Client: What do the predictions say about how this minibinder sits on its target, an AraC family transcriptional regulator from Actinomycetes?

Target sequence: MRALSAGRQPSIESVVRDVGLSHRRLVQLFTTQVGMPPKRFARLHRFRRAHDAISSALTPPHWSTFAVEHGYADQSHMIREFQEFSGMTPAHQLQHSAYVAKDDHIALEP

Starting binder: SSLQEFINKLLAGGFVSEEVAQKIVERYKKEYDDYELKILLLFAMFLNQEGKSDEEILKEVEEFAQ

The two are predicted to dock like this:
């Protein structure tokens, strides 16, 4: 009901959607302990969104633009966080994902 | 930019006061990047929806941000 009446005003749901968290995840973060400090939670969630976006990519994105679109200050900032959370750069992840997808469609000999 | 657009949405919706948003950004911008600040601002919105005063919101945000 409130969502239908909020045509000119931002809704709570739209603001929450801007950070890419589900309502359940926000409730968990704000009302219970998720086992990590909120700054680390934010960094991890941003990483997971960017990681998932790369997993869906078919061609290399413009990494500087991609970084800013996913909430990083610049490409170097994104690379450091990717190495911290996954041990790979975004480019290495993209190549790794392409090889895994290819193995799913075509059997590769060792 | 993207942080300011996010803050403008919060203000337009009445989800936080301008004073609270400004104080959170000024207090934490040295340690928190723009995305991380959005998470703190969402916490402030959550507290505002619970009926907390601006002073209570700022106090609880500081505890949350530690």
């Amino acid at each position: 009901m409130r969502a239908l009446s909020a045509g000119r005003q931002p809704s709570i749901e739209s603001v929450v959607r801007d950070v890419g968290l589900s309502h359940r995840r926000l409730v968990q973060l704000f009302t219970t302990q998720v086992g990590m400090p909120p700054k680390r939670f934010a960094r991890l969630h941003r990483f997971r969104r960017a990681h998932d976006a790369i997993s869906s990519a078919l061609t290399p994105p413009h990494w500087s633009t991609f970084a800013v679109e996913h909430g990083y200050a610049d490409q170097s900032h994104m690379i450091r966080e990717f190495q911290e959370f996954s041990g790979m750069t975004p480019a290495h992840q993209l190549q790794h994902s392409a090889y895994v997808a290819k193995d799913d469609h075509i059997a590769l000999e060792p | 930019s993207s942080l300011q657009e996010f803050i403008n949405k919060l203000l337009a919706g009445g989800f936080v006061s301008e004073e609270v948003a400004q104080k959170i950004v000024e207090r934490y911008k040295k340690e928190y990047d723009d995305y991380e600040l959005k998470i703190l601002l969402l916490f402030a919105m959550f507290l505002n929806q619970e009926g907390k005063s601006d002073e209570e919101i700022l106090k609880e945000v500081e505890e949350f941000a530690q």

Consultant: Its first and third helices cover a hydrophobic patch including the target's Val15, Val19 and Phe30, flanked by salt bridges to the target's Asp18, Lys39 and Arg46. All structures and outcomes here are computed, not measured. Each step is compared with the parent, the best design so far.

Client: Take phenylalanine in place of Leu42 and methionine in place of Phe43. Both binder residues touch the target's Phe30, and Leu42 also meets its Val19 and Leu26. If built, would this beat the parent?

Consultant: Probably not; it is predicted to fall far short. No reliable binding mode emerges. A ring at 42 may crowd the interface, but either change could be responsible.

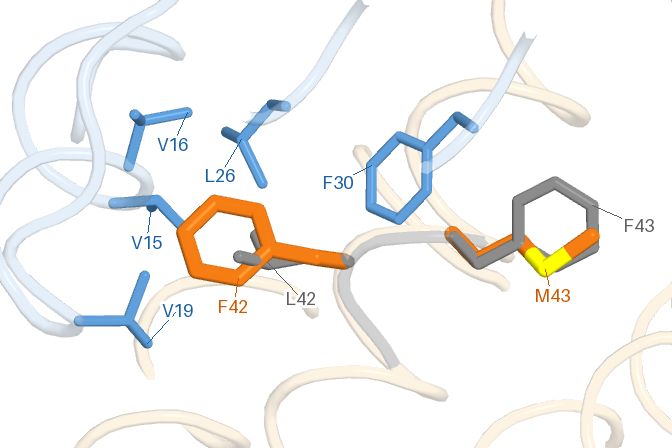
Phenylalanine at 42 and methionine at 43 overlaid on the parent's pose near target Val19, Leu26 and Phe30, with old side chains gray, new ones orange and target residues blue. These views use one predicted model apiece and draw its polar contacts as dashes; the text goes by what most predictions agree on, which may be fewer bonds.

Client: What about leucine in place of Phe6 and glutamine in place of Lys9? Phe6 covers the target's Val15, Asp18 and Val19; Lys9 touches its Pro10 and Val15 and pairs with Asp18. Does that favour binding or disfavour it?

Consultant: The prediction disfavours it. Leucine misses Val19, and glutamine keeps only Pro10. The binder's Ser1 and Lys38 engage Asp18 instead, apparently without making up the loss.

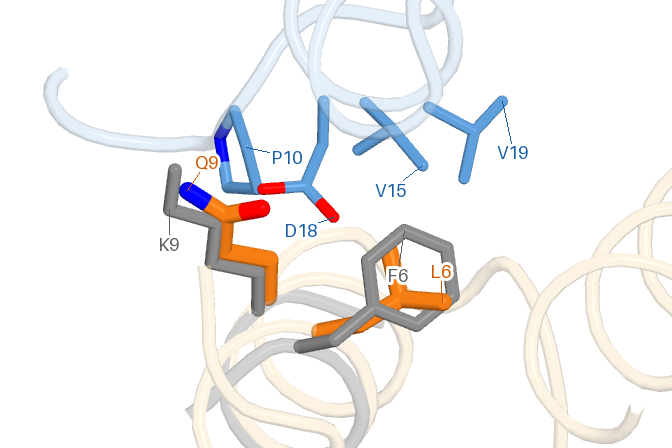
Leucine at 6 and glutamine at 9 beside target Pro10, Val15, Asp18 and Val19.

Client: How is binding affected by arginine in place of Lys9, the partner of target Asp18, with methionine in place of Phe43, which rests on target Phe30?

Consultant: Very negatively, in the model. The binder finds no convincing placement. Arginine keeps the charge, so shape at either position may matter.

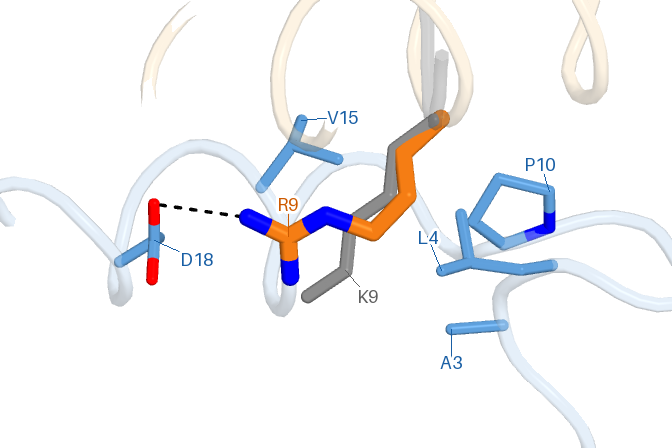
Arginine at 9 near target Pro10, Val15 and Asp18.

Client: Gain, loss or no change from arginine in place of Lys9 and asparagine in place of Lys38? The lysines meet the target's Asp18 and Val19, respectively.

Consultant: A large predicted loss, leaving the pose uncertain. Asparagine may be too short to reach Val19, though arginine is also suspect.

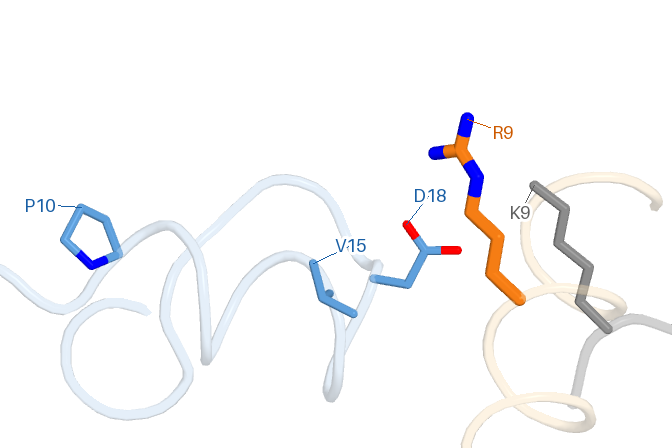
Arginine at 9 with target Pro10, Val15 and Asp18.

Client: Your verdict on leucine in place of Glu31 and glutamate in place of Tyr32? Glu31 makes a backbone hydrogen bond to the target's Lys39, and Tyr32 lies against that lysine.

Consultant: A serious hindrance, computationally. No dependable complex appears. Perhaps a nearby charge cannot replace the ring's packing, or the loop changes shape.

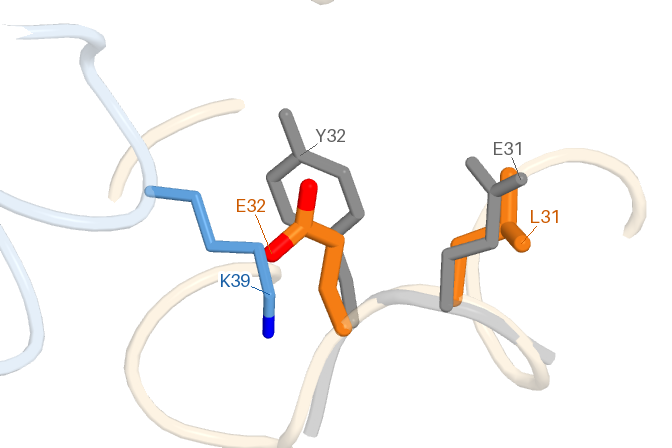
Leucine at 31 and glutamate at 32 overlaid on the parent's pose beside target Lys39.

Client: Consider serine in place of Tyr35 and methionine in place of Phe43. Tyr35 touches the target's Val19, Ala42 and Arg46 and hydrogen-bonds to Val19's backbone; Phe43 meets its Phe30. Would this outdo the parent?

Consultant: Probably not; it is expected to trail badly. The docking is unresolved, plausibly because two aromatic rings disappear together.

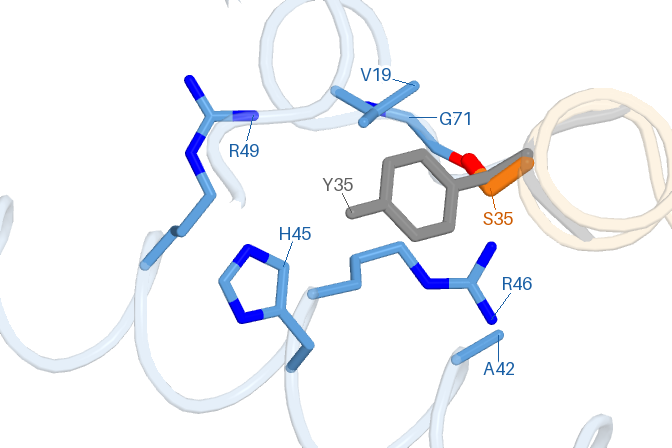
Serine at 35 overlaid on the parent's pose near target Val19, Ala42 and Arg46.

Client: Take aspartate in place of Lys30, which has no steady contact, and phenylalanine in place of Tyr35, that hydrogen-bonding ring. Favourable or unfavourable?

Consultant: Favourable, as modelled, and this becomes the parent. Phe35 loses the hydrogen bond but keeps the packing and adds the target's His45, while binder Asp30 stays unengaged. The ring seems to matter more than the hydroxyl, though the charge reversal could contribute.

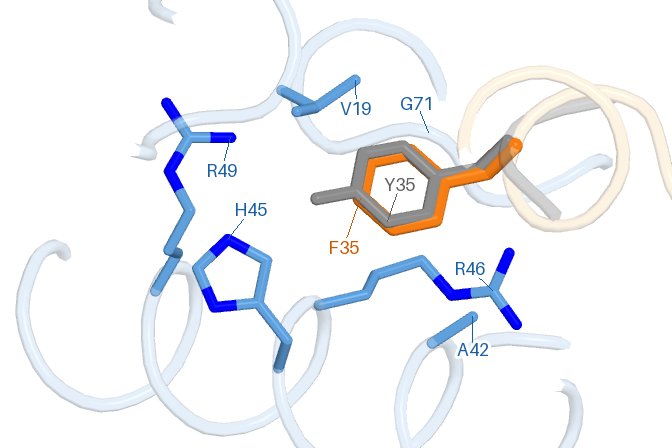
Phenylalanine at 35 among target Val19, Ala42, His45 and Arg46.

Client: How does binding respond to isoleucine in place of Asn8, which grazes the target's Leu4, and aspartate in place of Gln49, which touches its Ile12?

Consultant: Very negatively, by prediction. No trustworthy arrangement results. A charge against hydrophobic Ile12 could be costly, but the changes aren't separated.

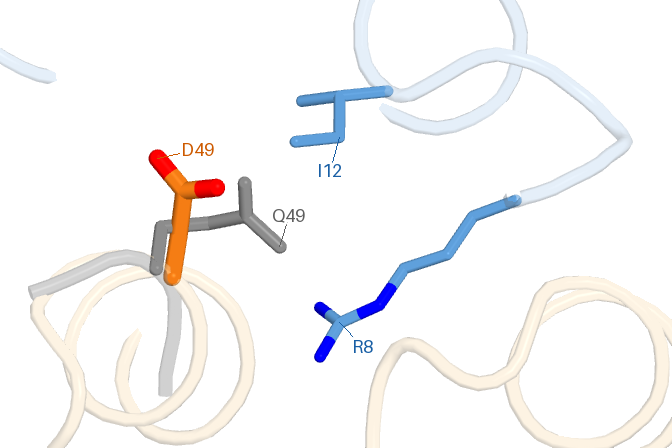
Aspartate at 49 near target Arg8 and Ile12.

Client: Gain or loss from leucine in place of Phe6 and aspartate in place of Glu31? Phe6 spans the target's Val15, Asp18 and Val19; Glu31 bonds to its Lys39.

Consultant: A predicted loss. Asp31 retains the backbone bond, but Leu6 only brushes Val15 and Asp18. Both steps with leucine here lose ground, suggesting the ring's reach matters.

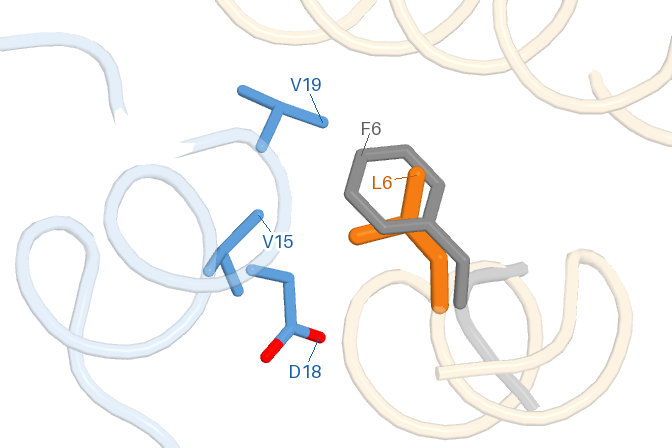
Leucine at 6 beside target Val15, Asp18 and Val19.

Client: Help or hindrance: arginine in place of Lys9 and valine in place of Asp33? They form salt bridges with the target's Asp18 and Arg46, respectively.

Consultant: A major predicted hindrance, with no settled pose. Valine cannot pair with Arg46. Arginine at 9 keeps appearing in poor variants, though never alone.

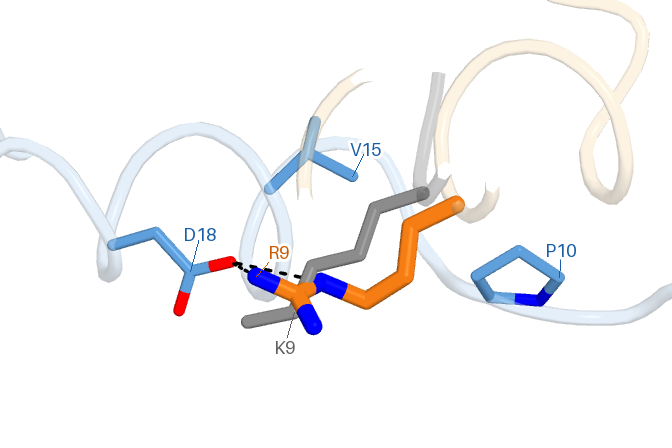
Arginine at 9 facing target Pro10, Val15 and Asp18.

Client: Suppose lysine in place of Leu10 and alanine in place of Phe15. Both binder residues touch the target's Val15, and Phe15 also covers its Pro10, Ser11 and Ile12. Would that beat the parent?

Consultant: Probably not; the prediction is far worse. The binder has no clear seat, likely because a broad hydrophobic contact gives way to a methyl group and a charge.

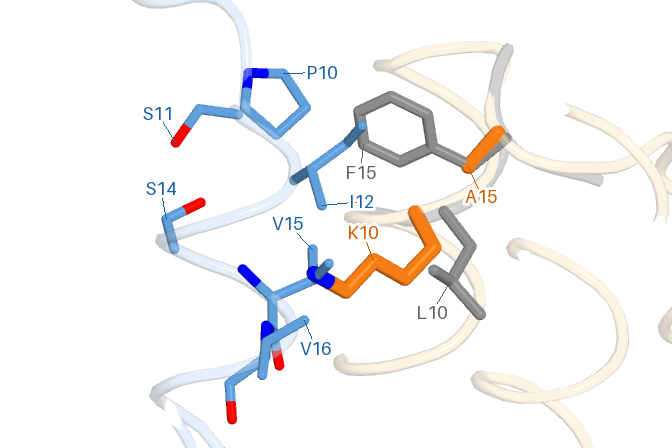
Lysine at 10 and alanine at 15 overlaid on the parent's pose near target Pro10, Ile12 and Val15.

Client: Do tyrosine in place of Phe43 and tryptophan in place of Phe64 favour binding? Both old rings touch the target's Phe30, and Phe64 also meets its Pro38.

Consultant: They are predicted to, and both carry forward. Tyr43 stays on Phe30. Trp64 keeps both contacts, adds the target's Val34 and hydrogen-bonds to its Met36 backbone. The larger ring and its NH offer a plausible reason, though tyrosine may share the credit.

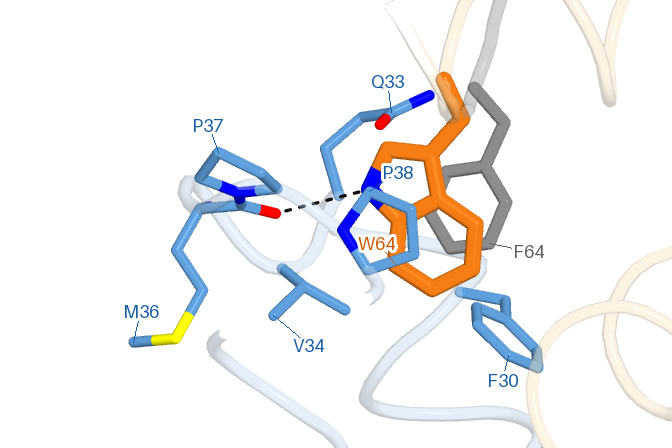
Tryptophan at 64 with target Phe30, Val34, Met36 and Pro38.

Client: How is binding affected by methionine in place of Phe35 and phenylalanine in place of Leu42? Phe35 lies against the target's Val19, Ala42, His45, Arg46 and Gly71; Leu42 meets its Val16, Val19 and Leu26.

Consultant: The computed effect is strongly negative. No credible pose forms, as before with phenylalanine at 42. Crowding there, or losing the flat ring at 35, might explain it.

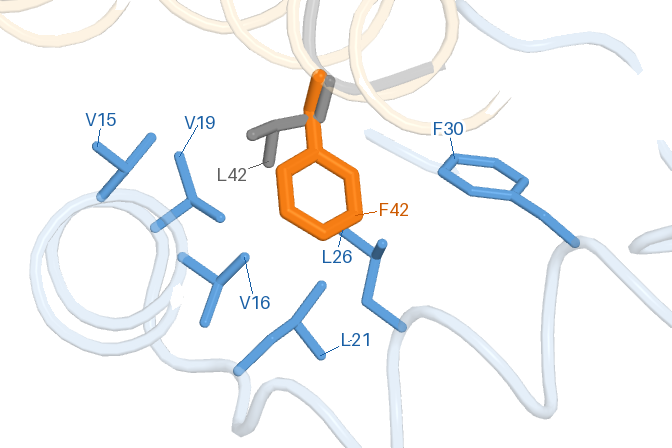
Phenylalanine at 42 overlaid on the parent's pose near target Val16, Val19 and Leu26.

Client: Gain or loss from tryptophan in place of that same Phe35 and leucine in place of Glu36, which pairs with the target's Lys39 and Arg46?

Consultant: A large modelled loss. Trp35 bonds to the target's Val19 backbone and reaches its Leu21 and Phe41, while Leu36 touches its Pro38, Lys39 and Ala42. But Glu36's salt bridges vanish, as do binder Asp33's bridge and Glu31's backbone bond. Extra packing apparently cannot replace that network.

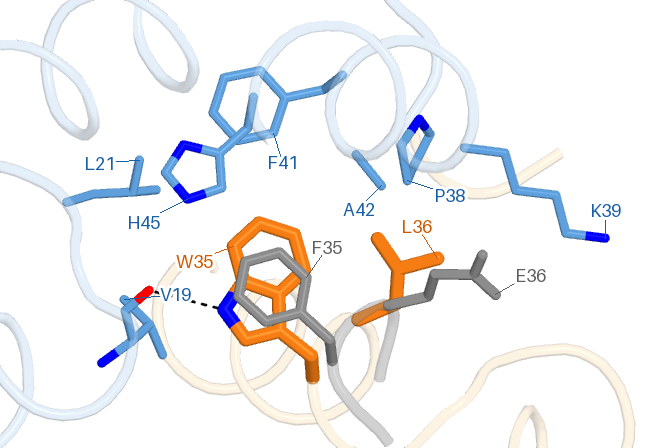
Tryptophan at 35 and leucine at 36 near target Val19, Lys39, Phe41 and Ala42.

Client: Your verdict on leucine in place of Lys9 and tyrosine in place of Lys38? Lys9 meets the target's Pro10 and Asp18, and Lys38 its Val19.

Consultant: A big hindrance, the model suggests. The binder shifts, Leu9 has no lasting contact, and Tyr38 lands on the target's Val15. Other first-helix contacts slip, perhaps for want of the Asp18 salt bridge or from tyrosine's bulk.

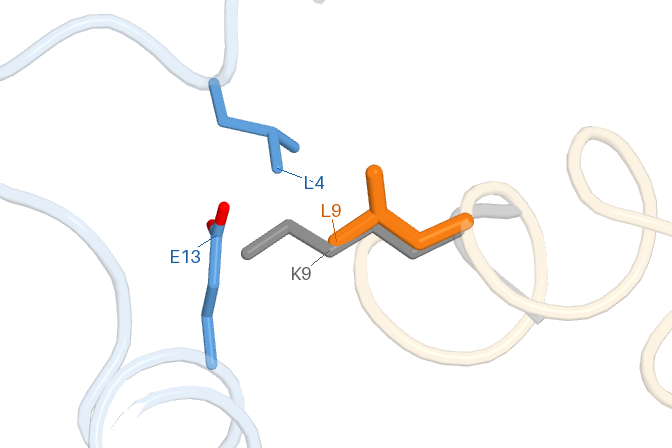
Leucine at 9 near target Leu4 and Glu13, with the parent overlaid on the variant's pose.

Client: Take glutamate in place of Asp33, the partner of target Arg46, and aspartate in place of Ile39, which touches target Val19, Phe41 and Ala42. Would it surpass the parent?

Consultant: Probably not; it is predicted to lag far behind. Its placement is unreliable. Burying a charge in that hydrophobic patch seems the likelier cause.

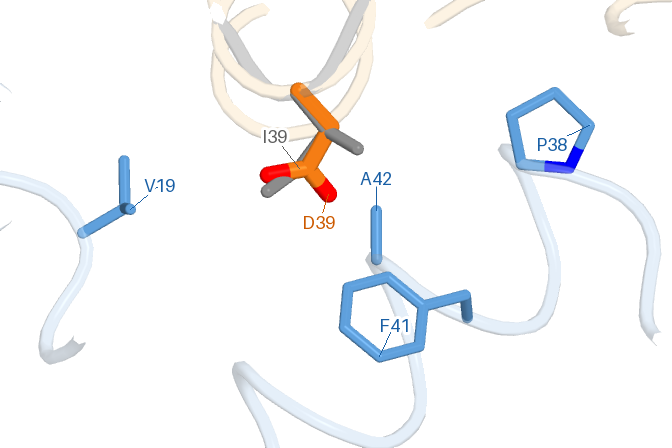
Aspartate at 39 overlaid on the parent's pose among target Val19, Phe41 and Ala42.

Client: Consider glutamine in place of Leu37 and glutamate in place of Lys59, neither of which steadily touches the target. Favourable or unfavourable?

Consultant: Favourable in the prediction, so both are kept. Neither new residue engages the target. Binder Phe6 regains target Val19, while binder Met45 loses target Ile12. These contacts don't explain the gain.

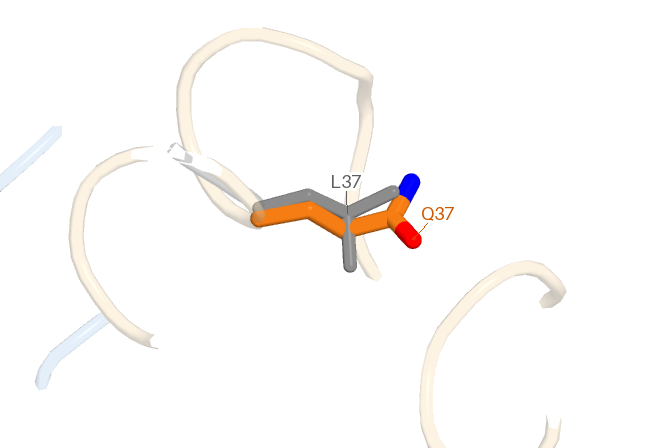
Glutamine at 37, with no target residue close enough to draw.

Client: Which design comes out best overall?

Consultant: That last one, predicted to bind far better than the start, with a confidently modelled interface. It carries Asp30, Phe35, Gln37, Tyr43, Glu59 and Trp64.

Final binder: SSLQEFINKLLAGGFVSEEVAQKIVERYKDEYDDFEQKILLLYAMFLNQEGKSDEEILEEVEEWAQ

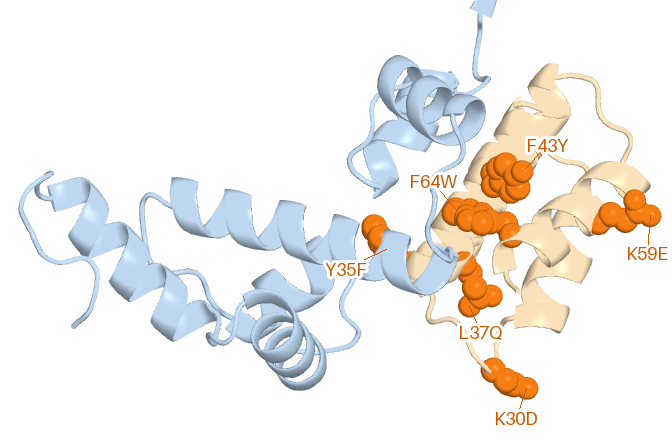
The final complex, with the target pale blue, the binder pale orange and side chains differing from the start as orange spheres.

Client: So what does this target want?

Consultant: The predictions favour hydrophobic coverage edged with matched charges. On the binder, that means phenylalanines at 6, 15 and 35, and aliphatic Leu10, Ile39 and Leu42, around the target's Val15 and Val19. They favour aromatics at 43 and 64 against the target's Phe30, with tryptophan at 64 also reaching a backbone partner. Lysine suits 9, opposite the target's Asp18, and acids suit 33 and 36, by its Arg46 and Lys39.

They disfavour shrinking those rings, enlarging Leu42, placing charges on hydrophobic surfaces and removing the salt bridges. Every change came paired with another, so each single-position preference remains an inference.